The starting design is a 122-residue nanobody aimed at a FeoA family protein from Oleidesulfovibrio alaskensis. How it sits is unclear, because the model cannot place it on the target with confidence. All structures and effects here are computed rather than measured, with each effect coming from a comparison of predicted interfaces.

Target: MCLTHLQELQKAVVTAVSGNQELLKRLASMGLCSGTTVRMLKARKKGPLLVECKGTYLALSYDIASRIRLEPAQAVL

Starting nanobody: QVQLQESGGGLVQAGGSLRLSCAKSGRTSGIINMGWFRQAPGKEREFVAAIVLDFGITNYADSVKGRFTILRDKGMNTAYLQMNSLEPEDTAVYYCAAGEINFGFADGYDFWGQGTQVTVSS

Folding the sequences together gives this model.
Amino acid sequence: MCLTHLQELQKAVVTAVSGNQELLKRLASMGLCSGTTVRMLKARKKGPLLVECKGTYLALSYDIASRIRLEPAQAVL
Amino acid sequence: QVQLQESGGGLVQAGGSLRLSCAKSGRTSGIINMGWFRQAPGKEREFVAAIVLDFGITNYADSVKGRFTILRDKGMNTAYLQMNSLEPEDTAVYYCAAGEINFGFADGYDFWGQGTQVTVSS
């Protein structure tokens, strides 16, 4: 699934991030890379998203969020 | 391209107040956060405050909590830094920053202003 589709208050694990090497390097340096757990906090309709990552807030544009692939963090589905 | 224009710096006595302004212009549609940093002579640039524009969520460095407030206008084109109870240790060049990612407040800034001097005299 894509980060833009994660429901509020749900957790998921990042499985892949797509983009140029500079974007991937920036996101990875902030800990947003494969294996990282994220939790959706707030989203605007086709607008920015606010997530929790490694105990801090991360705000992402819709375009950047659409490049982040996820799987559910736990079998809580 | 995004351009940031700071204003409002100057000389103030200890205990006084200043309000800094930073206006963004150009291709700003991807900008989601704005922040303020400062650099005193001989020191590293340090984080002061940031705001996630659409959500109004703020964060502050411990050294300025309770004294400084980051604000935005309704159009979300301008961020303000209201600085109260200023101390000589607040003397620095203050830089506005903006980015498409806000992660932990100090990282993710792609665009920077030229800086505005704030001098707090005892």

Numbering runs sequentially along each chain, not by an antibody scheme. Every round mutates the current lead, initially the starting nanobody.

What do Val52Trp in CDR2 and Gly104Arg in CDR3 do in round 1?

Result: The calculation disfavors the pair. Neither version docks convincingly, so contacts cannot say why.

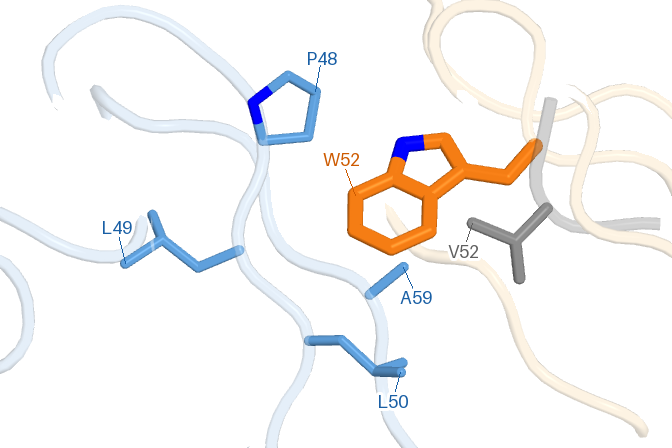
Val52Trp near target Pro48, Leu50 and Ala59, with the old side chain gray, the new one orange and target residues blue. Here and below, any dashes link polar atoms that lie close in one sampled model; only those that persist from model to model count as bonds in the text.

How does Phe103Trp in CDR3 fare in round 2?

Result: Predicted binding is about the same. The tryptophan does find a place against target Met30, Cys53, Lys54, Thr56 and Leu58, but the starting design remains the lead.

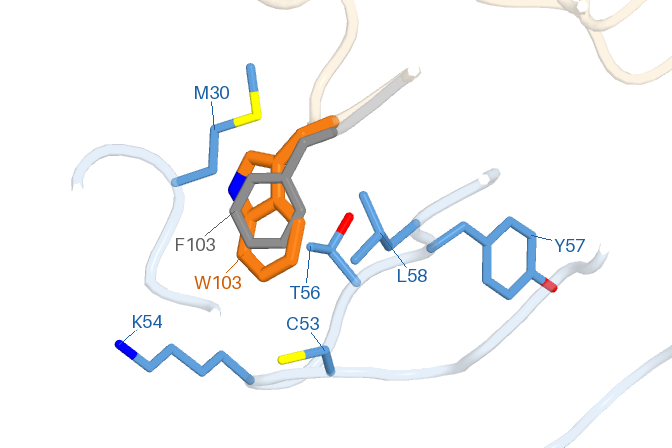
Phe103Trp with target Met30, Cys53, Lys54, Thr56 and Leu58.

What happens in round 3, with Phe55Leu in CDR2 plus Asn102Gly and Phe105Arg in CDR3?

Result: The predicted effect is positive, and all three carry forward. The nanobody now has a defined pose, with Leu55 against the target's Arg44 and Pro48 loop and Arg105 against target Met30. Gly102 forms a backbone-to-backbone hydrogen bond with Ala59 on a target strand. Having no side chain may let it get that close, though no mutation can be credited alone.

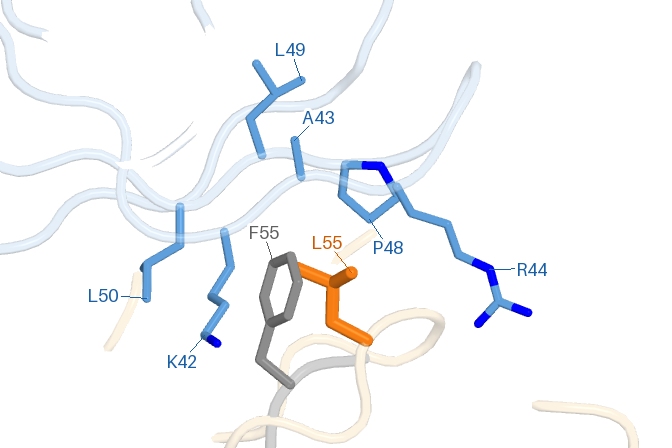
Phe55Leu with target Arg44, Pro48 and their neighbors.

What does Phe103Trp do on this background in round 4?

Result: This time the calculation favors it, and it stays. Phenylalanine rested on target Leu50, while tryptophan also reaches Tyr57. The larger ring probably covers more of these hydrophobic strands, an advantage that seems to depend on the surrounding residues.

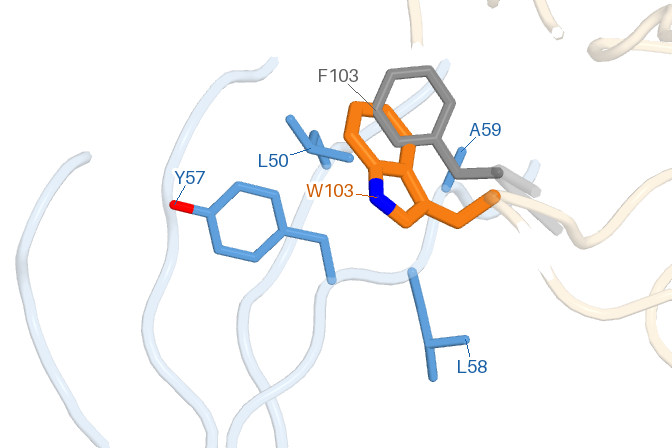
Phe103Trp with target Leu50, Tyr57, Leu58 and Ala59.

Where does round 5 go with Gly30Lys in CDR1, Leu55Trp, and the CDR3 mutations Glu100Leu and Trp103Tyr?

Result: This variant is expected to be a weaker binder. Lys30 gains a salt bridge to target Asp63, and Trp55 spreads over more of the target. However, Leu100 keeps only the backbone bond to target Ser61, giving up glutamate's additional hydrogen bond and its packing with Ser61 and Ile64. Tyr103 loses target Leu50, and nanobody Val52 and Ile57 lose contacts too. Those losses may outweigh the gains.

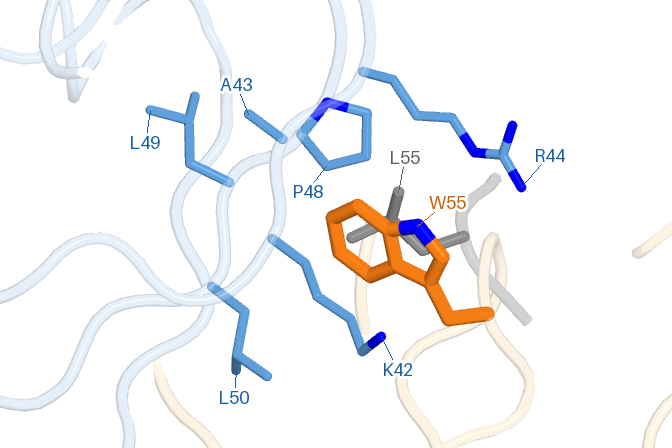
Leu55Trp with target Lys42, Ala43, Arg44, Pro48, Leu49 and Leu50.

How about Ile57Trp in CDR2, Glu100Phe and Trp103Met in round 6?

Result: Predicted binding is weaker. Trp57 keeps target Leu50 and trades Lys42 for Tyr57. Phe100 loses the hydrogen bonds to target Ser61, and Met103 only grazes the strand surface that tryptophan covered. A loosened CDR3 is a plausible cause.

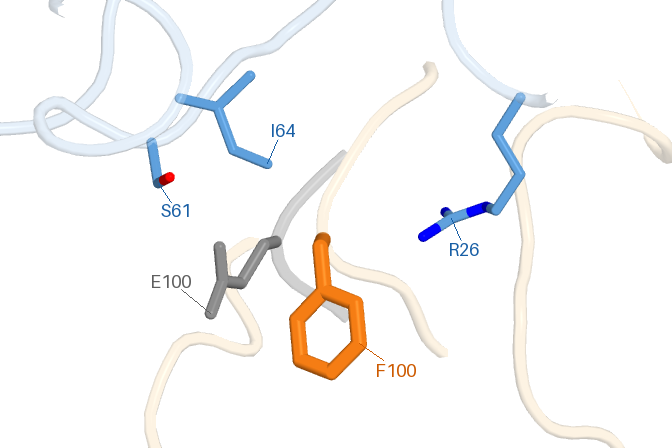
Glu100Phe with target Arg26, Ser61 and Ile64.

What comes of Gly30Phe, Leu55Ile and the CDR3 mutation Ile101Thr in round 7?

Result: The predicted effect is strongly negative, and no reliable pose remains. Ile101 had nestled among target Arg26, Met30, Leu60 and Ile64. Smaller, polar threonine probably suits that largely greasy patch poorly, although the other mutations could contribute.

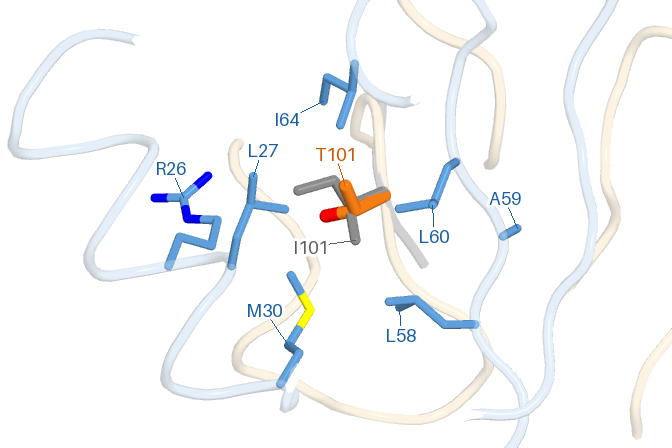
Ile101Thr with target Arg26, Met30, Leu60 and Ile64.

What does Val52Lys do alone in round 8?

Result: The calculation strongly disfavors it, and the docking becomes uncertain. Valine sat against target Pro48 and Ala59, where a long, charged side chain probably finds neither room nor a partner.

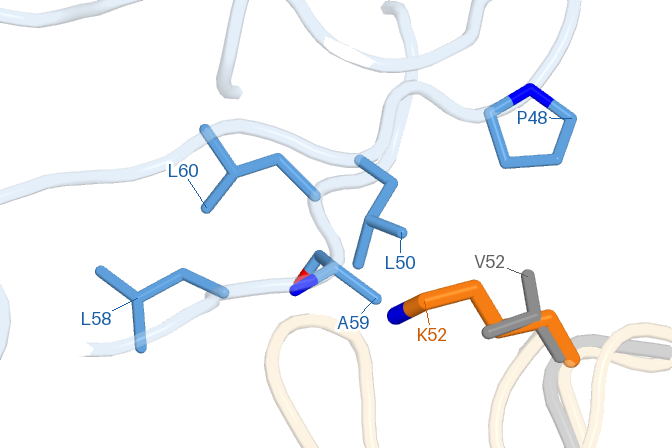
Val52Lys laid onto the earlier design's pose, with target Pro48, Leu50 and Ala59.

How do Asp107Glu and Gly108Asp in CDR3 play out in round 9?

Result: Predicted binding is stronger, and both join the lead. Position 107 stays marginal. Where Gly108 only brushed target Met30, Asp108 packs against it and makes a hydrogen bond involving backbone with Arg26. That may steady CDR3 against this helix.

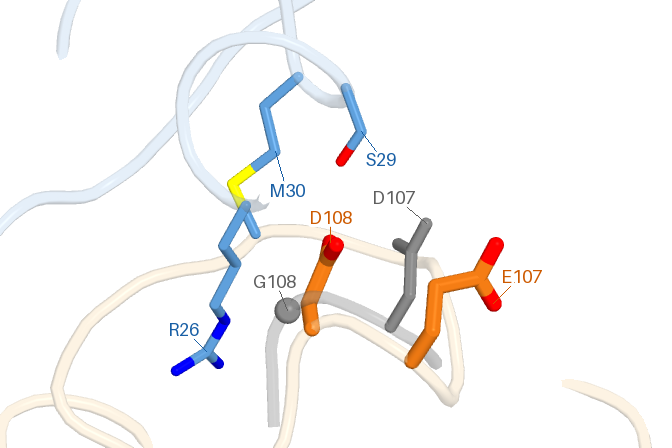
Gly108Asp and Asp107Glu with target Arg26, Ser29 and Met30.

What follows from Asp54Thr in CDR2, Leu55Asn and Arg105Lys in round 10?

Result: A much weaker binder is expected, with no dependable pose. Asp54 and Leu55 both lay against target Arg44 and Pro48, with Asp54 also hydrogen bonding to Arg44. Arg105 made little contact, so the CDR2 mutations are the likelier cause.

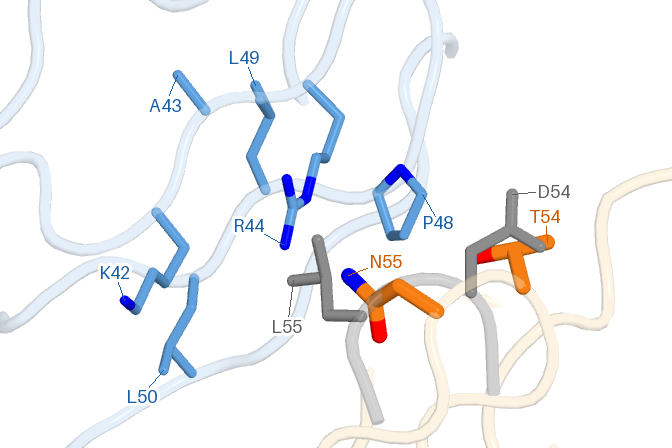
Leu55Asn and Asp54Thr with target Arg44, Pro48 and their neighbors.

What if round 11 combines Leu55Gly, Glu100Leu and Ile101Leu?

Result: The predicted effect is sharply negative, and the model cannot settle on a placement. Glycine removes the side chain that covered target Pro48. Meanwhile, the other mutations alter the residue bonded to target Ser61 and reshape the one lying among Met30, Leu58, Leu60 and Ile64. Any of these could be responsible.

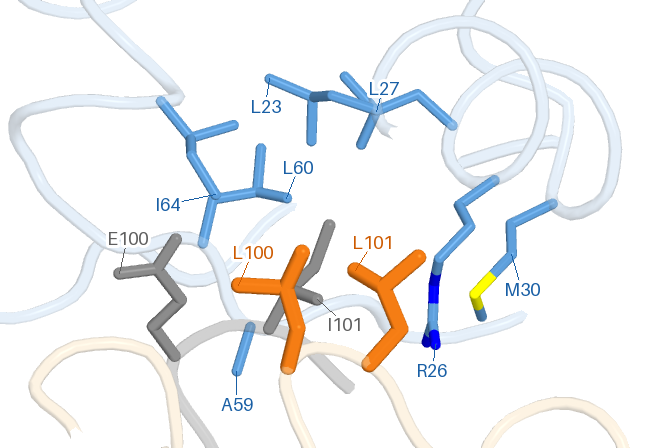
Ile101Leu and Glu100Leu with target Met30, Leu60 and Ile64.

What is the effect of Asn33Val in CDR1 in round 12?

Result: It is favored by the calculation and kept. Asparagine scarcely reached target Ala59, and valine has no consistent target contact, so the contacts do not explain the gain.

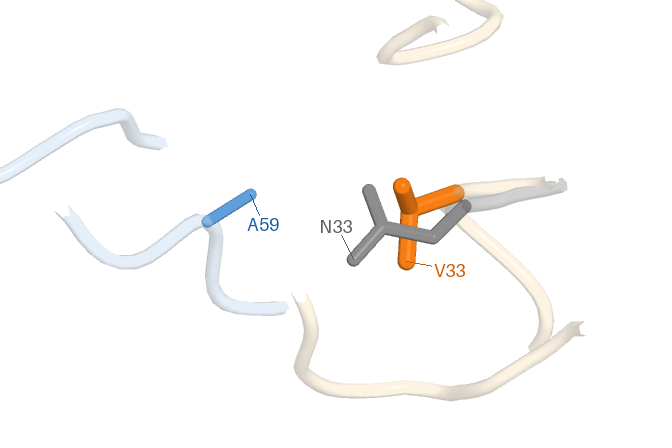
Asn33Val with target Ala59.

How does round 13 turn out with Asp54Asn, Leu55Lys and Gly102Glu?

Result: Predicted binding is far weaker, and the pose is no longer trustworthy. Lysine would put a positive charge beside target Arg44, while glutamate might crowd the backbone pairing with Ala59. Both explanations are untested.

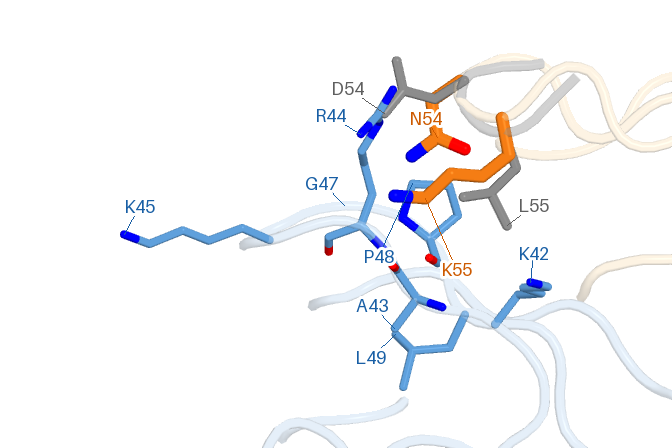
Leu55Lys and Asp54Asn laid onto the earlier design's pose, with target Lys42, Arg44, Lys45 and Pro48.

What do Leu55Asn, Glu100Asn and Arg105Trp bring in round 14?

Result: The set is heavily disfavored by the calculation, again without a clear docking. It replaces the leucine on the target's Pro48 loop and the glutamate beside Ser61 and Ile64. Disturbing both sites at once may be too much.

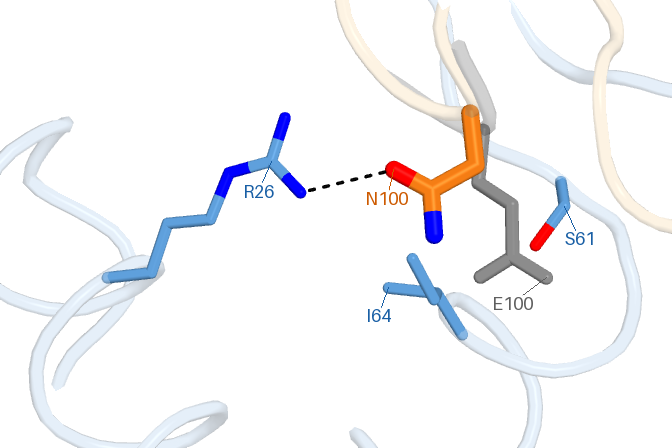
Glu100Asn with target Arg26, Ser61 and Ile64.

Where do Asp54Gln, Ile57Ala and the CDR3 mutation Asp110Lys take round 15?

Result: This design is expected to be a stronger binder and becomes the current lead. Gln54 keeps target Pro48, but Ala57 gives up most of isoleucine's contact with Lys42 and Leu50, and Lys110 forfeits a salt bridge to Arg26. Nanobody Leu55 newly reaches target Ala43 and Leu49, so CDR2 may be settling differently. The contacts explain the gain only in part.

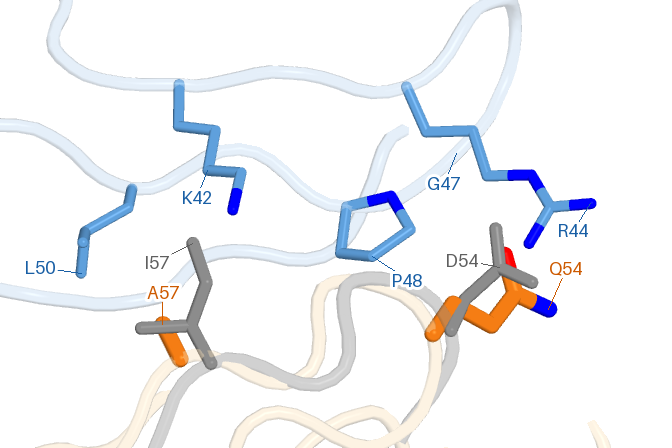
Asp54Gln and Ile57Ala with target Lys42, Arg44, Pro48 and Leu50.

What about Ile32Pro in CDR1 and Arg105Tyr in round 16?

Result: The predicted effect is negative. Proline retains target Pro48 and Ser61 but loses isoleucine's contact with Ala59 and Leu60, and Tyr105 only skims Thr56. Nanobody Val33 picks up target Ala59, apparently without making up the difference.

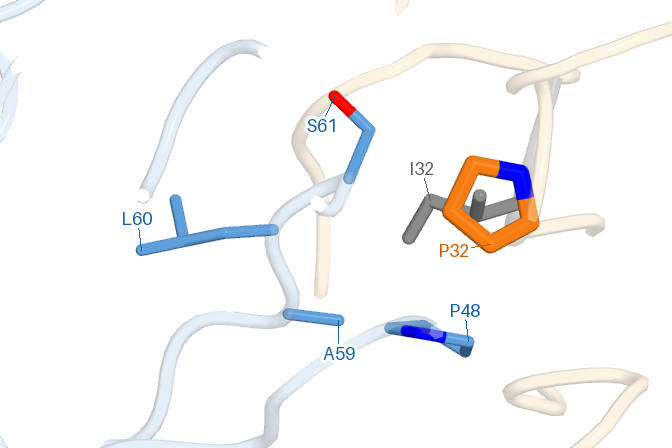
Ile32Pro with target Pro48, Ala59, Leu60 and Ser61.

How do Gln54Ser, Ala57Trp, Arg105His and Glu107Arg fare in round 17?

Result: Predicted binding is stronger, and all four are kept. Where alanine hardly reached the target, Trp57 lies across Lys42, Arg44, Pro48, Leu49 and Leu50. His105 rests on target Thr56, while Ser54 and Arg107 make only light contact. Elsewhere, Trp103 adds target Leu58 and Ala59, and Lys110 forms a salt bridge with Glu22, though Val52 and Leu55 shed some contacts. Trp57 looks important but is not isolated, and it also appeared in the disfavored round 6 variant, where CDR3 was altered differently.

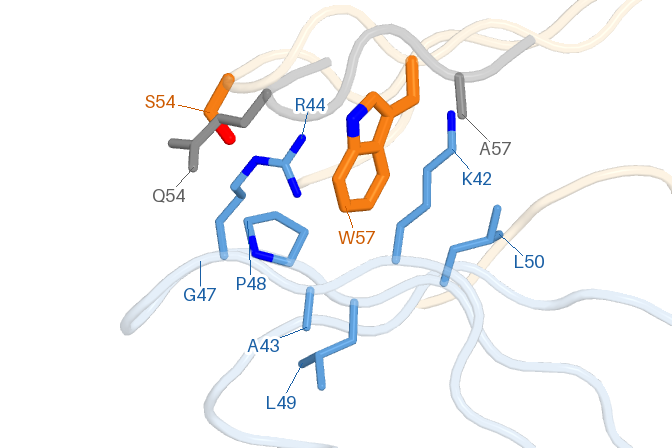
Ala57Trp and Gln54Ser with target Lys42, Arg44, Pro48, Leu49 and Leu50.

The round 17 design is the best overall. It has a confidently modelled interface and is predicted to bind far more strongly than the start.

Final nanobody: QVQLQESGGGLVQAGGSLRLSCAKSGRTSGIIVMGWFRQAPGKEREFVAAIVLSLGWTNYADSVKGRFTILRDKGMNTAYLQMNSLEPEDTAVYYCAAGEIGWGHARDYKFWGQGTQVTVSS

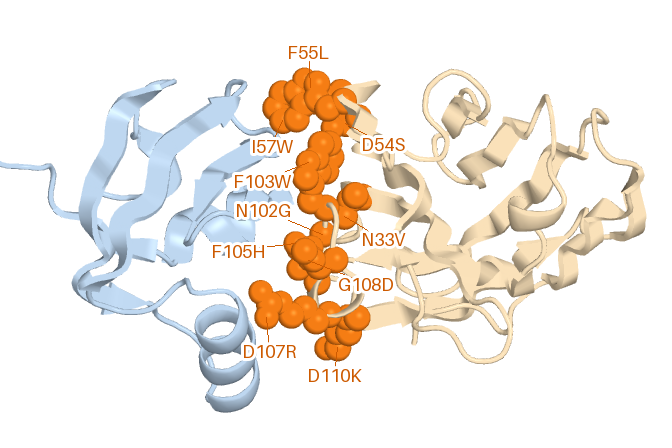
The final complex, with the target pale blue, the nanobody pale orange and side chains that differ from the start as orange spheres.

So what does this target want? The predictions favor a CDR3 that pairs its backbone with the target's, through Glu100 at target Ser61 and Gly102 at target Ala59. Between them, hydrophobic Ile101 meets target Met30, Leu60 and Ile64, and next along, a large aromatic at 103 covers target Leu50 and Tyr57. The target's Pro48 region is matched by nonpolar side chains: Ile32, compact Val52, Leu55 and, in this background, Trp57. Polar contacts finish the edge, with Asp108 at target Arg26 and Lys110 at target Glu22.

The clearest thing to avoid is lysine at nanobody position 52. Replacing Leu55, Glu100, Ile101 or Gly102, shrinking Trp103 and putting proline at 32 are also disfavored, though only ever in combination with other mutations. That caution applies even to Glu100, which ends up near the like charge of target Asp63.